User: The target is a bacterial GatB/YqeY domain-containing protein, possibly just one domain of it.

Target sequence: MSISERIQQDVVAAMKQGDRERLQTLRMILSQLQLARKEAGGELAEEQEVKVLAAEKKRRRQAADGFRQGGREESALREEAEMELIDGYLPGGLDERELAALVEEGVAASGAEGIQDMGKAMSAVMALVAGRADGKEVSDLVRKRLTGG

The starting design is a 78-residue minibinder: SEIVEALEGGDLDAFVEAVKKASREQKAAGASKEDIMLAASYSIDLMEEMAEDLGFTDKAYNEHIEAVGHFLEALMAQ

Where does it sit on the target?

Model: The binder's third and fourth helices lie across a mostly helical site. There the target offers nonpolar V11, V12, M15, L23 and L30, polar Q8, S31 and Q34, and positively charged K16, R20, R27 and R37. All structures and binding effects here are computed, and only experiments could confirm them.

User: Binder H70, on helix 4, rests against target K16. Would the H70D variant be expected to bind less well than the start?

Model: No, comparable binding is expected. The aspartate forms a salt bridge with K16, which perhaps only makes up for the lost histidine packing. The start remains the working design, the best so far and the base for each new variant.

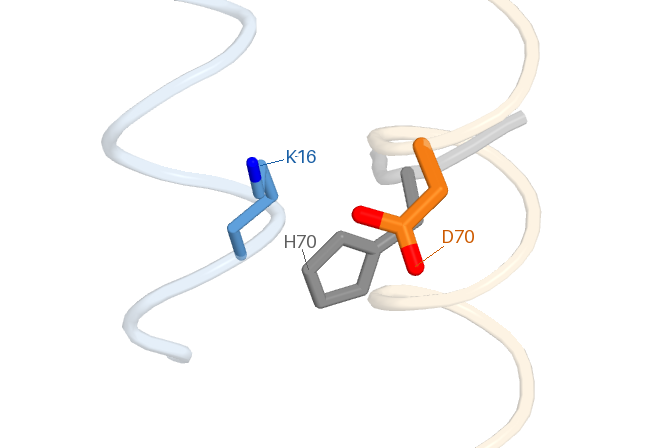
H70D beside target K16, with the old side chain gray, the new one orange and target residues blue. Here and below, any dashes link polar atoms that lie close in one sampled model; a bond that most other predictions lack is treated as absent in the text.

User: Binder N62, on helix 4, only grazes target G18 and R20. Should N62Y be considered a gain-of-binding variant?

Model: No, it is predicted to lose binding and is dropped. The ring may be too bulky here, but the variant has no reliable modelled placement to confirm that.

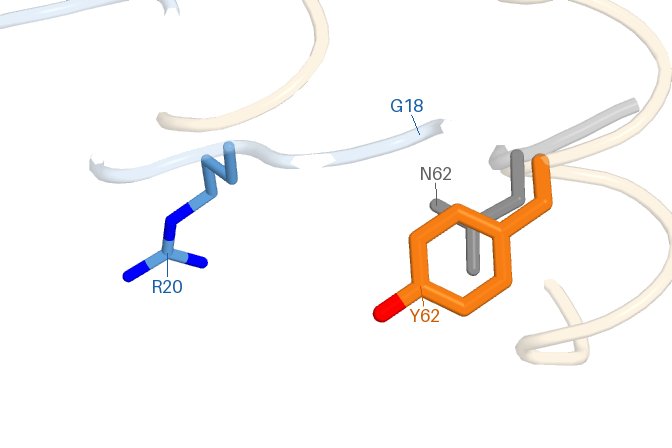
N62Y with target G18 and R20.

User: On binder helix 3, M37 contacts target Q8, V11 and V12, while I44 contacts M15 and L23. Rate M37W/I44L: helps, hurts, or neutral?

Model: Hurts, and badly, in the prediction. The complex is too uncertain to read new contacts from. Tryptophan may crowd the target helix, though the leucine could share the blame. Neither is kept.

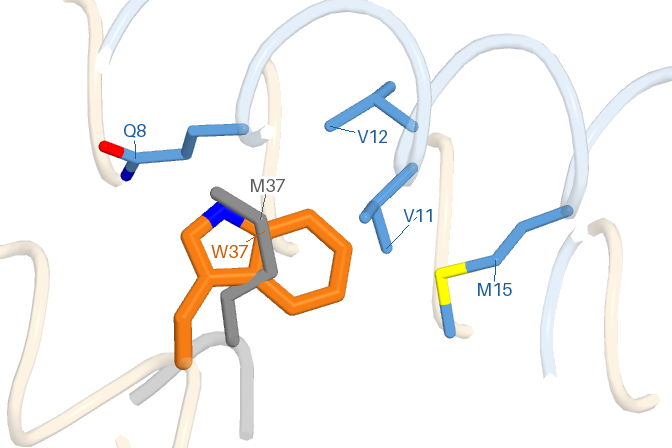
M37W with target Q8, V11, V12 and M15.

User: Binder A40, on helix 3, brushes target M15, and E73, on helix 4, lies against target K16 in a salt bridge. Would A40F/E73W leave the binder binding any differently?

Model: Yes, far more weakly by prediction, so the start stays. No trustworthy bound arrangement emerges. Adding two large rings and removing a charge pair are plausible causes that this variant cannot separate.

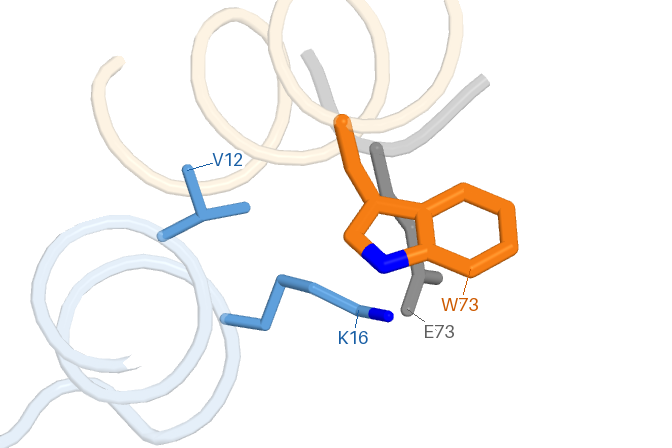
E73W with target V12 and K16.

User: Binder L38, on helix 3, leans on target R27 and L30. What is your best estimate: does L38K strengthen, weaken or preserve binding?

Model: It weakens it greatly, by this estimate, and leucine stays. The lysine's contacts cannot be assigned with confidence, but a positive charge probably sits poorly between a nonpolar leucine and an arginine that repels it.

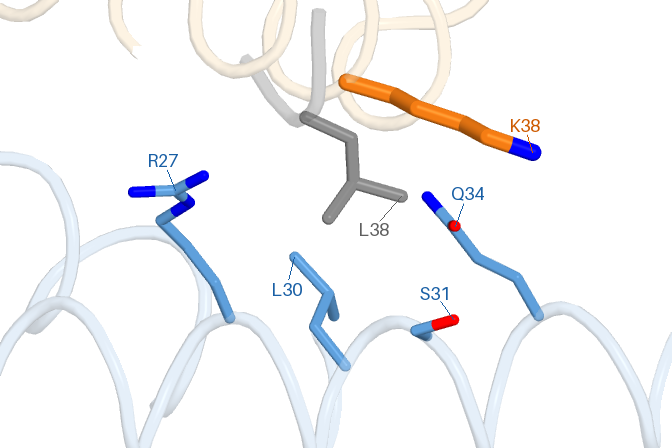
L38K with target R27, L30, S31 and Q34.

User: Binder E48, on helix 3, touches target R20 and pairs with its charge. I only have budget for variants that improve binding. Does E48D qualify?

Model: It doesn't; predicted binding is flat. The shorter acid leaves R20 and hydrogen-bonds to target Q24, while binder D45 replaces L38 in packing against target R27. These trades may roughly cancel.

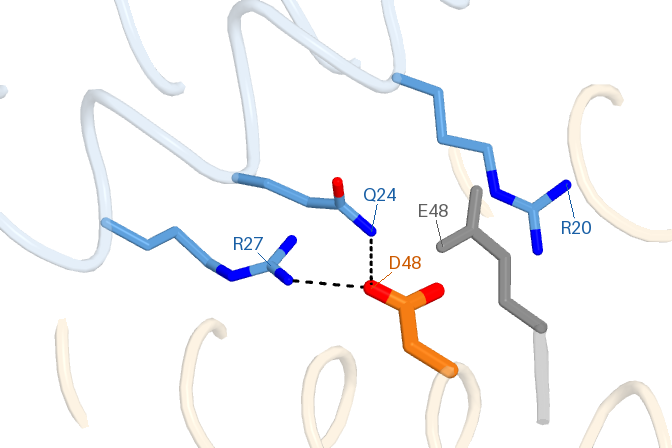
E48D with target R20, Q24 and R27.

User: Binder E66, on helix 4, lies against target K16. Would E66R be expected to bind less well than the working design?

Model: No; better binding is predicted. Arginine still touches K16. Elsewhere, binder M37 reaches target L30, and D45 takes over L38's packing against target R27. The contacts don't clearly explain the gain, and charge alone would argue against it. E66R joins the working design.

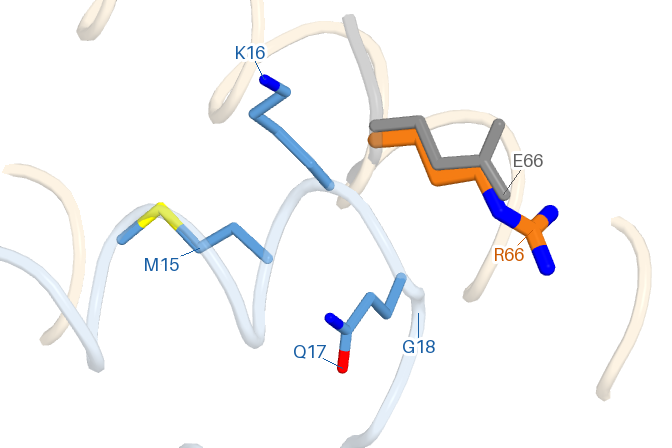
E66R with target M15, K16, Q17 and G18.

User: Binder M37 now contacts target Q8, V11 and L30, while V68, on helix 4, skims target M15. Should M37T/V68I be considered a gain-of-binding variant?

Model: Yes, the predicted gain is large, and both substitutions carry forward. T37 keeps Q8 and V11, gives up L30 and adds a hydrogen bond to Q8. I68 still hardly meets M15. Binder K33 and L38 gain contact with target Q8 and S31 respectively, although binder E34 comes near the like-charged target E5. A compact, hydrogen-bonding residue may seat helix 3 better, but the isoleucine could also contribute.

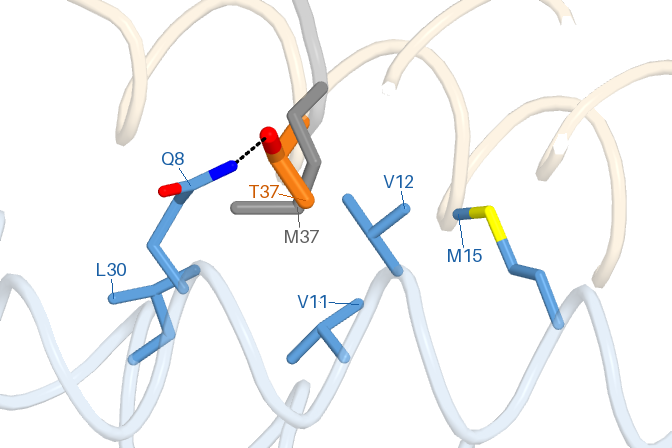
M37T with target Q8, V11, V12, M15 and L30.

User: Binder D45, on helix 3, sits against target R27 and forms a salt bridge with it. Rate D45A: helps, hurts, or neutral?

Model: Helps, by prediction, and it enters the working design. Alanine still touches R27, which now hydrogen-bonds to binder S41. A salt bridge must repay the cost of stripping water from its charges, and this one may have been worth less than the new arrangement.

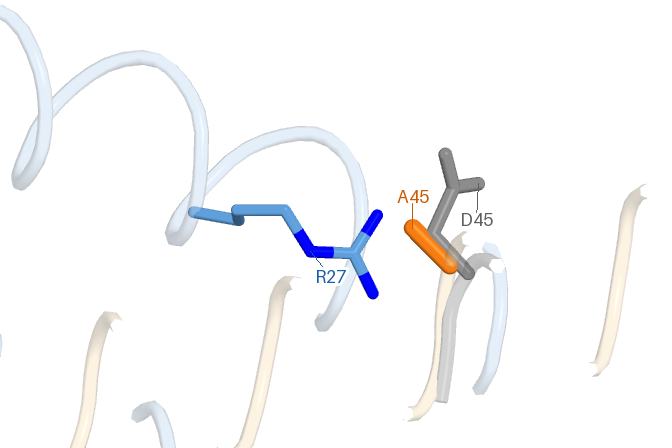
D45A with target R27.

User: Binder E34, on helix 3, contacts target S4, Q8, L30 and Q34, close to the negative E5. Would E34V make the binder bind any differently?

Model: No, essentially no differently, as modelled. Valine avoids the like charge but retains only Q8 and L30, and binder Y42 loses a hydrogen bond to target S31. Relief and loss may balance, and E34 stays.

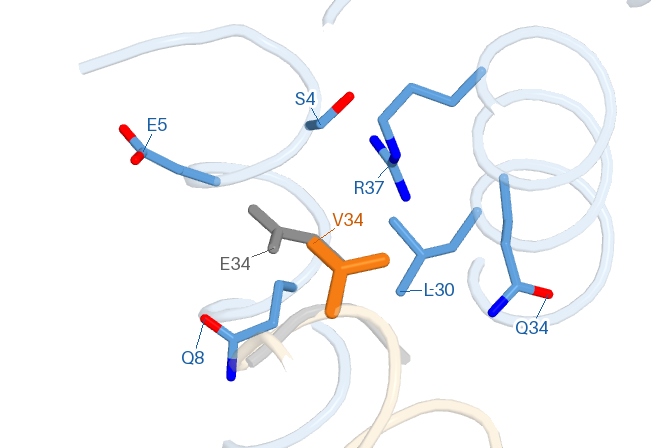
E34V with target S4, E5, Q8, L30, Q34 and R37.

User: On binder helix 4, D58 forms a salt bridge with target R20, and I65 touches target M15. Could you estimate whether D58Y/I65F strengthens, weakens or preserves binding?

Model: Preserves it, by this estimate, so it isn't adopted. Y58 lies against R20 and hydrogen-bonds to the backbone of target G18, while F65 spreads over M15, G18, R20 and L23. The added packing may only offset losing the salt bridge and binder Y61's contact with R20.

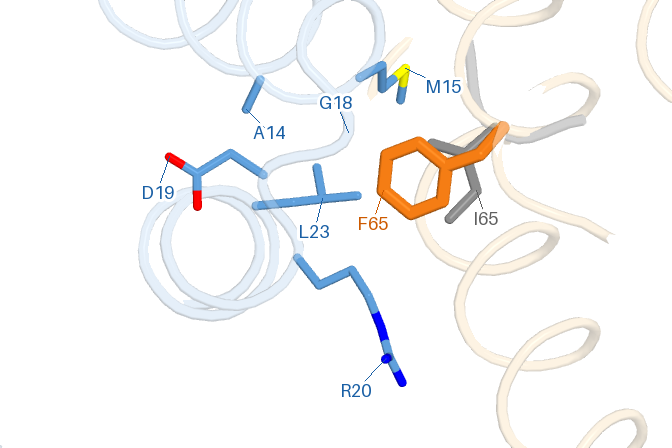
I65F with target M15, G18, R20 and L23.

User: Binder E34 has those same neighbours, and S41, on helix 3, touches and hydrogen-bonds to target R27. If I can fund only improvements, does E34H/S41E qualify?

Model: It doesn't; predicted binding falls steeply. H34 contacts target L30 and R37, hydrogen-bonding to the L30 backbone and to R37. E41 forms a salt bridge with R27 and meets target M15 and L23. Burying an acid beside those nonpolar residues may be costly, but neither substitution is tested alone.

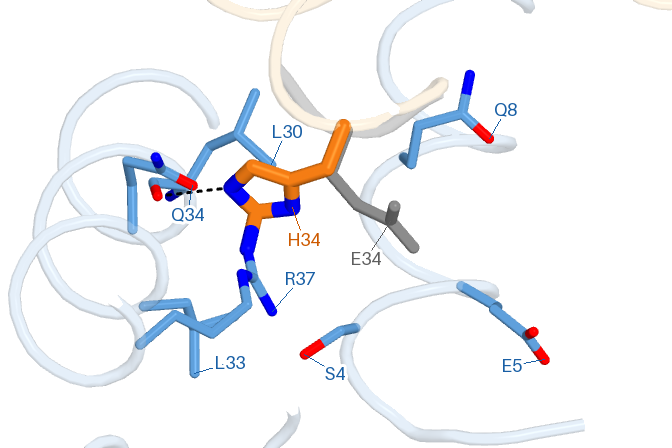
E34H with target S4, E5, Q8, L30, Q34 and R37.

User: On binder helix 4, R66 touches target K16 and hydrogen-bonds to the Q17 backbone, while G69 scarcely reaches V12, M15 and K16. Would R66D/G69Y be expected to bind less well than the working design?

Model: Yes, much weaker binding is predicted, and it is set aside. D66 makes no lasting target contact. Y69 presses on M15 and K16, while binder H70 and E73 lose their packing against K16, and L72 loses target V12. The ring may wedge helix 4 away, though removing the arginine could matter too.

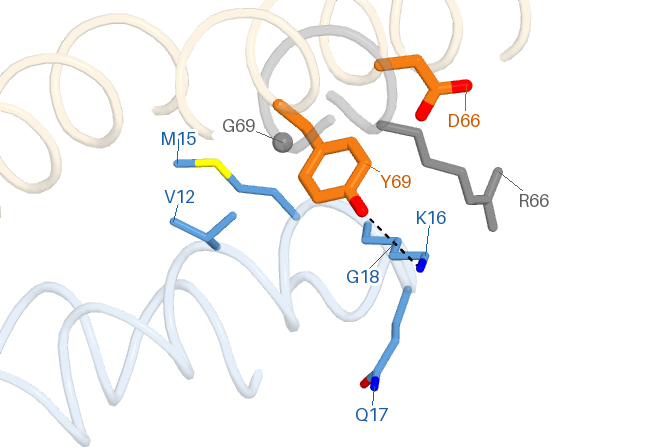
R66D/G69Y with target V12, M15, K16, Q17 and G18.

User: Binder Y42, on helix 3, contacts target R27 and hydrogen-bonds to S31. Binder Y61, on helix 4, rests on target R20. Should Y42N/Y61V be considered a gain-of-binding variant?

Model: Yes, it is predicted to gain binding and becomes the working design. N42 hydrogen-bonds to R27, which gives up its hydrogen bonds with binder S41. V61 only grazes R20, but binder E48 now packs there, and T37 reaches target L30. Smaller side chains may let both arginines settle better, although the credit belongs to the pair.

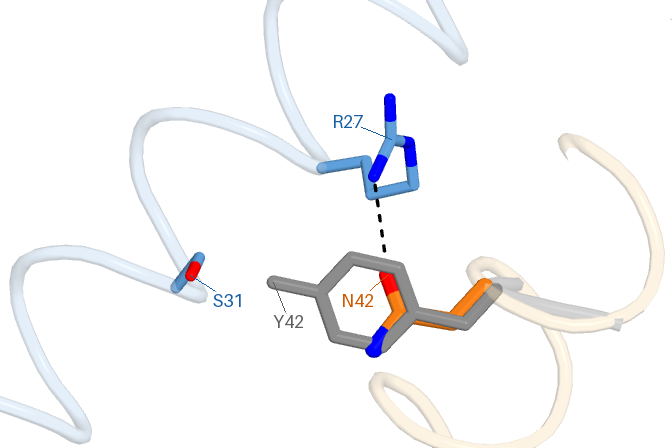
Y42N with target R27 and S31.

User: Binder E34 now touches target S4, Q8 and L30, still near E5. Rate E34Y: helps, hurts, or neutral?

Model: Neutral, as computed, and it isn't kept. Tyrosine holds those contacts and extends over target E5, Q34 and R37, while binder K33 forms a salt bridge with E5. Binder D35 loses its salt bridge to R37, possibly cancelling the benefit.

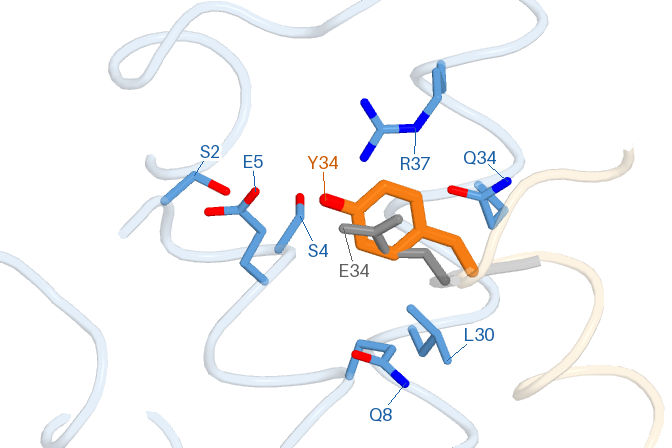
E34Y with target S4, E5, Q8, L30, Q34 and R37.

User: Binder S41 now simply rests against target R27. Would S41A leave the binder binding any differently?

Model: No, essentially no differently in the prediction. Alanine keeps the contact, suggesting that the hydroxyl is dispensable once N42 supplies the hydrogen bond to R27. The working design retains serine.

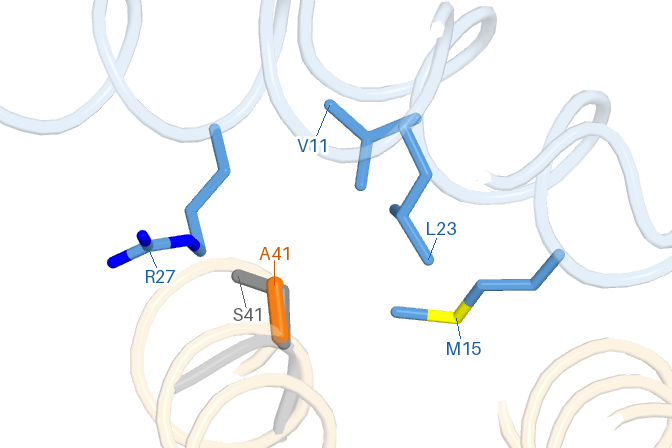
S41A with target V11, M15, L23 and R27.

User: Returning to binder E34, against target S4, Q8 and L30, would you estimate that E34L strengthens, weakens or preserves binding?

Model: Preserves it, by this estimate, so glutamate stays. Leucine contacts target L30, Q34 and R37, and binder D35 again loses its salt bridge. With valine and tyrosine also neutral, this position seems tolerant of quite different shapes.

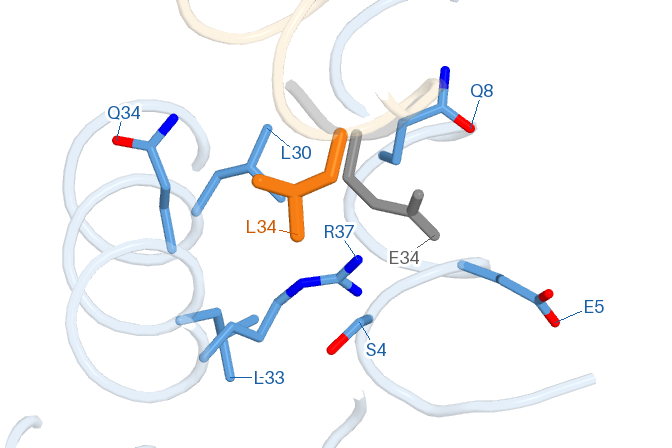
E34L with target S4, E5, Q8, L30, Q34 and R37.

User: Binder D35, on helix 3, hydrogen-bonds to target Q34 and pairs with R37, while binder R66 touches target K16 and G18. Does D35N/R66K qualify for my improvements-only budget?

Model: It doesn't; computed binding is flat. N35 keeps the hydrogen bond without the salt bridge, K66 keeps both contacts, and binder I44 picks up target L23. These conservative substitutions probably preserve most of what matters.

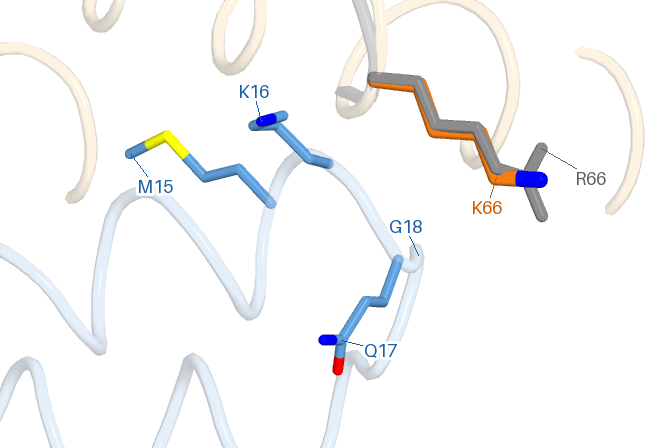
R66K with target M15, K16, Q17 and G18.

User: Binder E48 lies against target R20 in a salt bridge, and binder H70 touches target K16. Would E48G/H70N be expected to bind less well than the working design?

Model: No, comparable binding is expected, and the working design is unchanged. Both new residues make only glancing contact with those partners. The loss may be tolerated because binder D58 and E73 also serve R20 and K16.

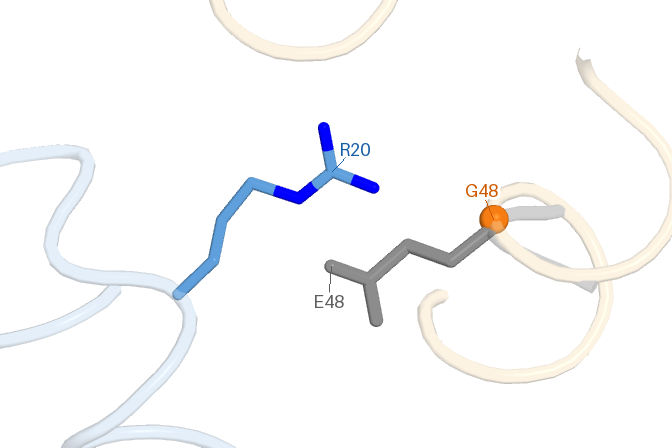
E48G with target R20.

User: Which design comes out best overall?

Model: The one carrying M37T/Y42N/D45A/Y61V/E66R/V68I. It is predicted to bind far better than the start, and its interface is modelled with confidence.

Final sequence: SEIVEALEGGDLDAFVEAVKKASREQKAAGASKEDITLAASNSIALMEEMAEDLGFTDKAVNEHIRAIGHFLEALMAQ

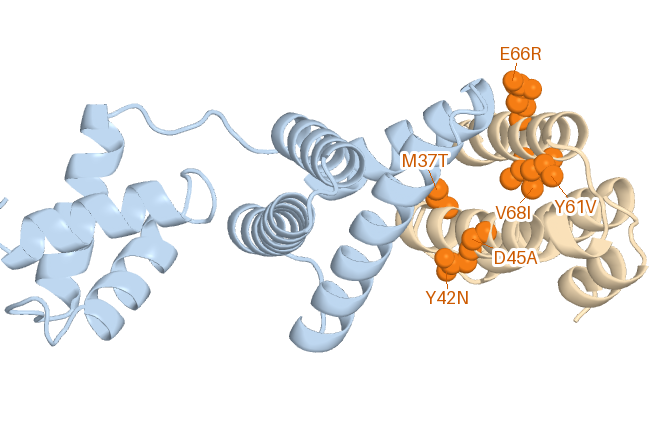
The final complex, with the target pale blue, the binder pale orange and side chains that differ from the start as orange spheres.

User: What does this target want from a binder?

Model: The predictions favor compact side chains along helix 3: threonine at 37 bonding to target Q8, and serine or alanine at 41, asparagine at 42 and alanine at 45 around target R27. T37 arrives with I68 and N42 with V61, so their individual worth is uncertain. Nonpolar binder L38 covers target L30, while I44, I65 and L72 gather around target M15. Binder D58 and E73 supply acids for target R20 and K16, yet position 66 favors arginine over glutamate, with lysine apparently able to stand in. Positions 34, 48 and 70 accept several side chains.

The predictions argue against lysine at 38 and tyrosine at 62. They also caution against glutamate at 41 and large rings at 37, 40, 69 or 73, though that evidence comes from paired substitutions. On this surface, a close fit appears to count for more than an extra salt bridge or a broader side chain.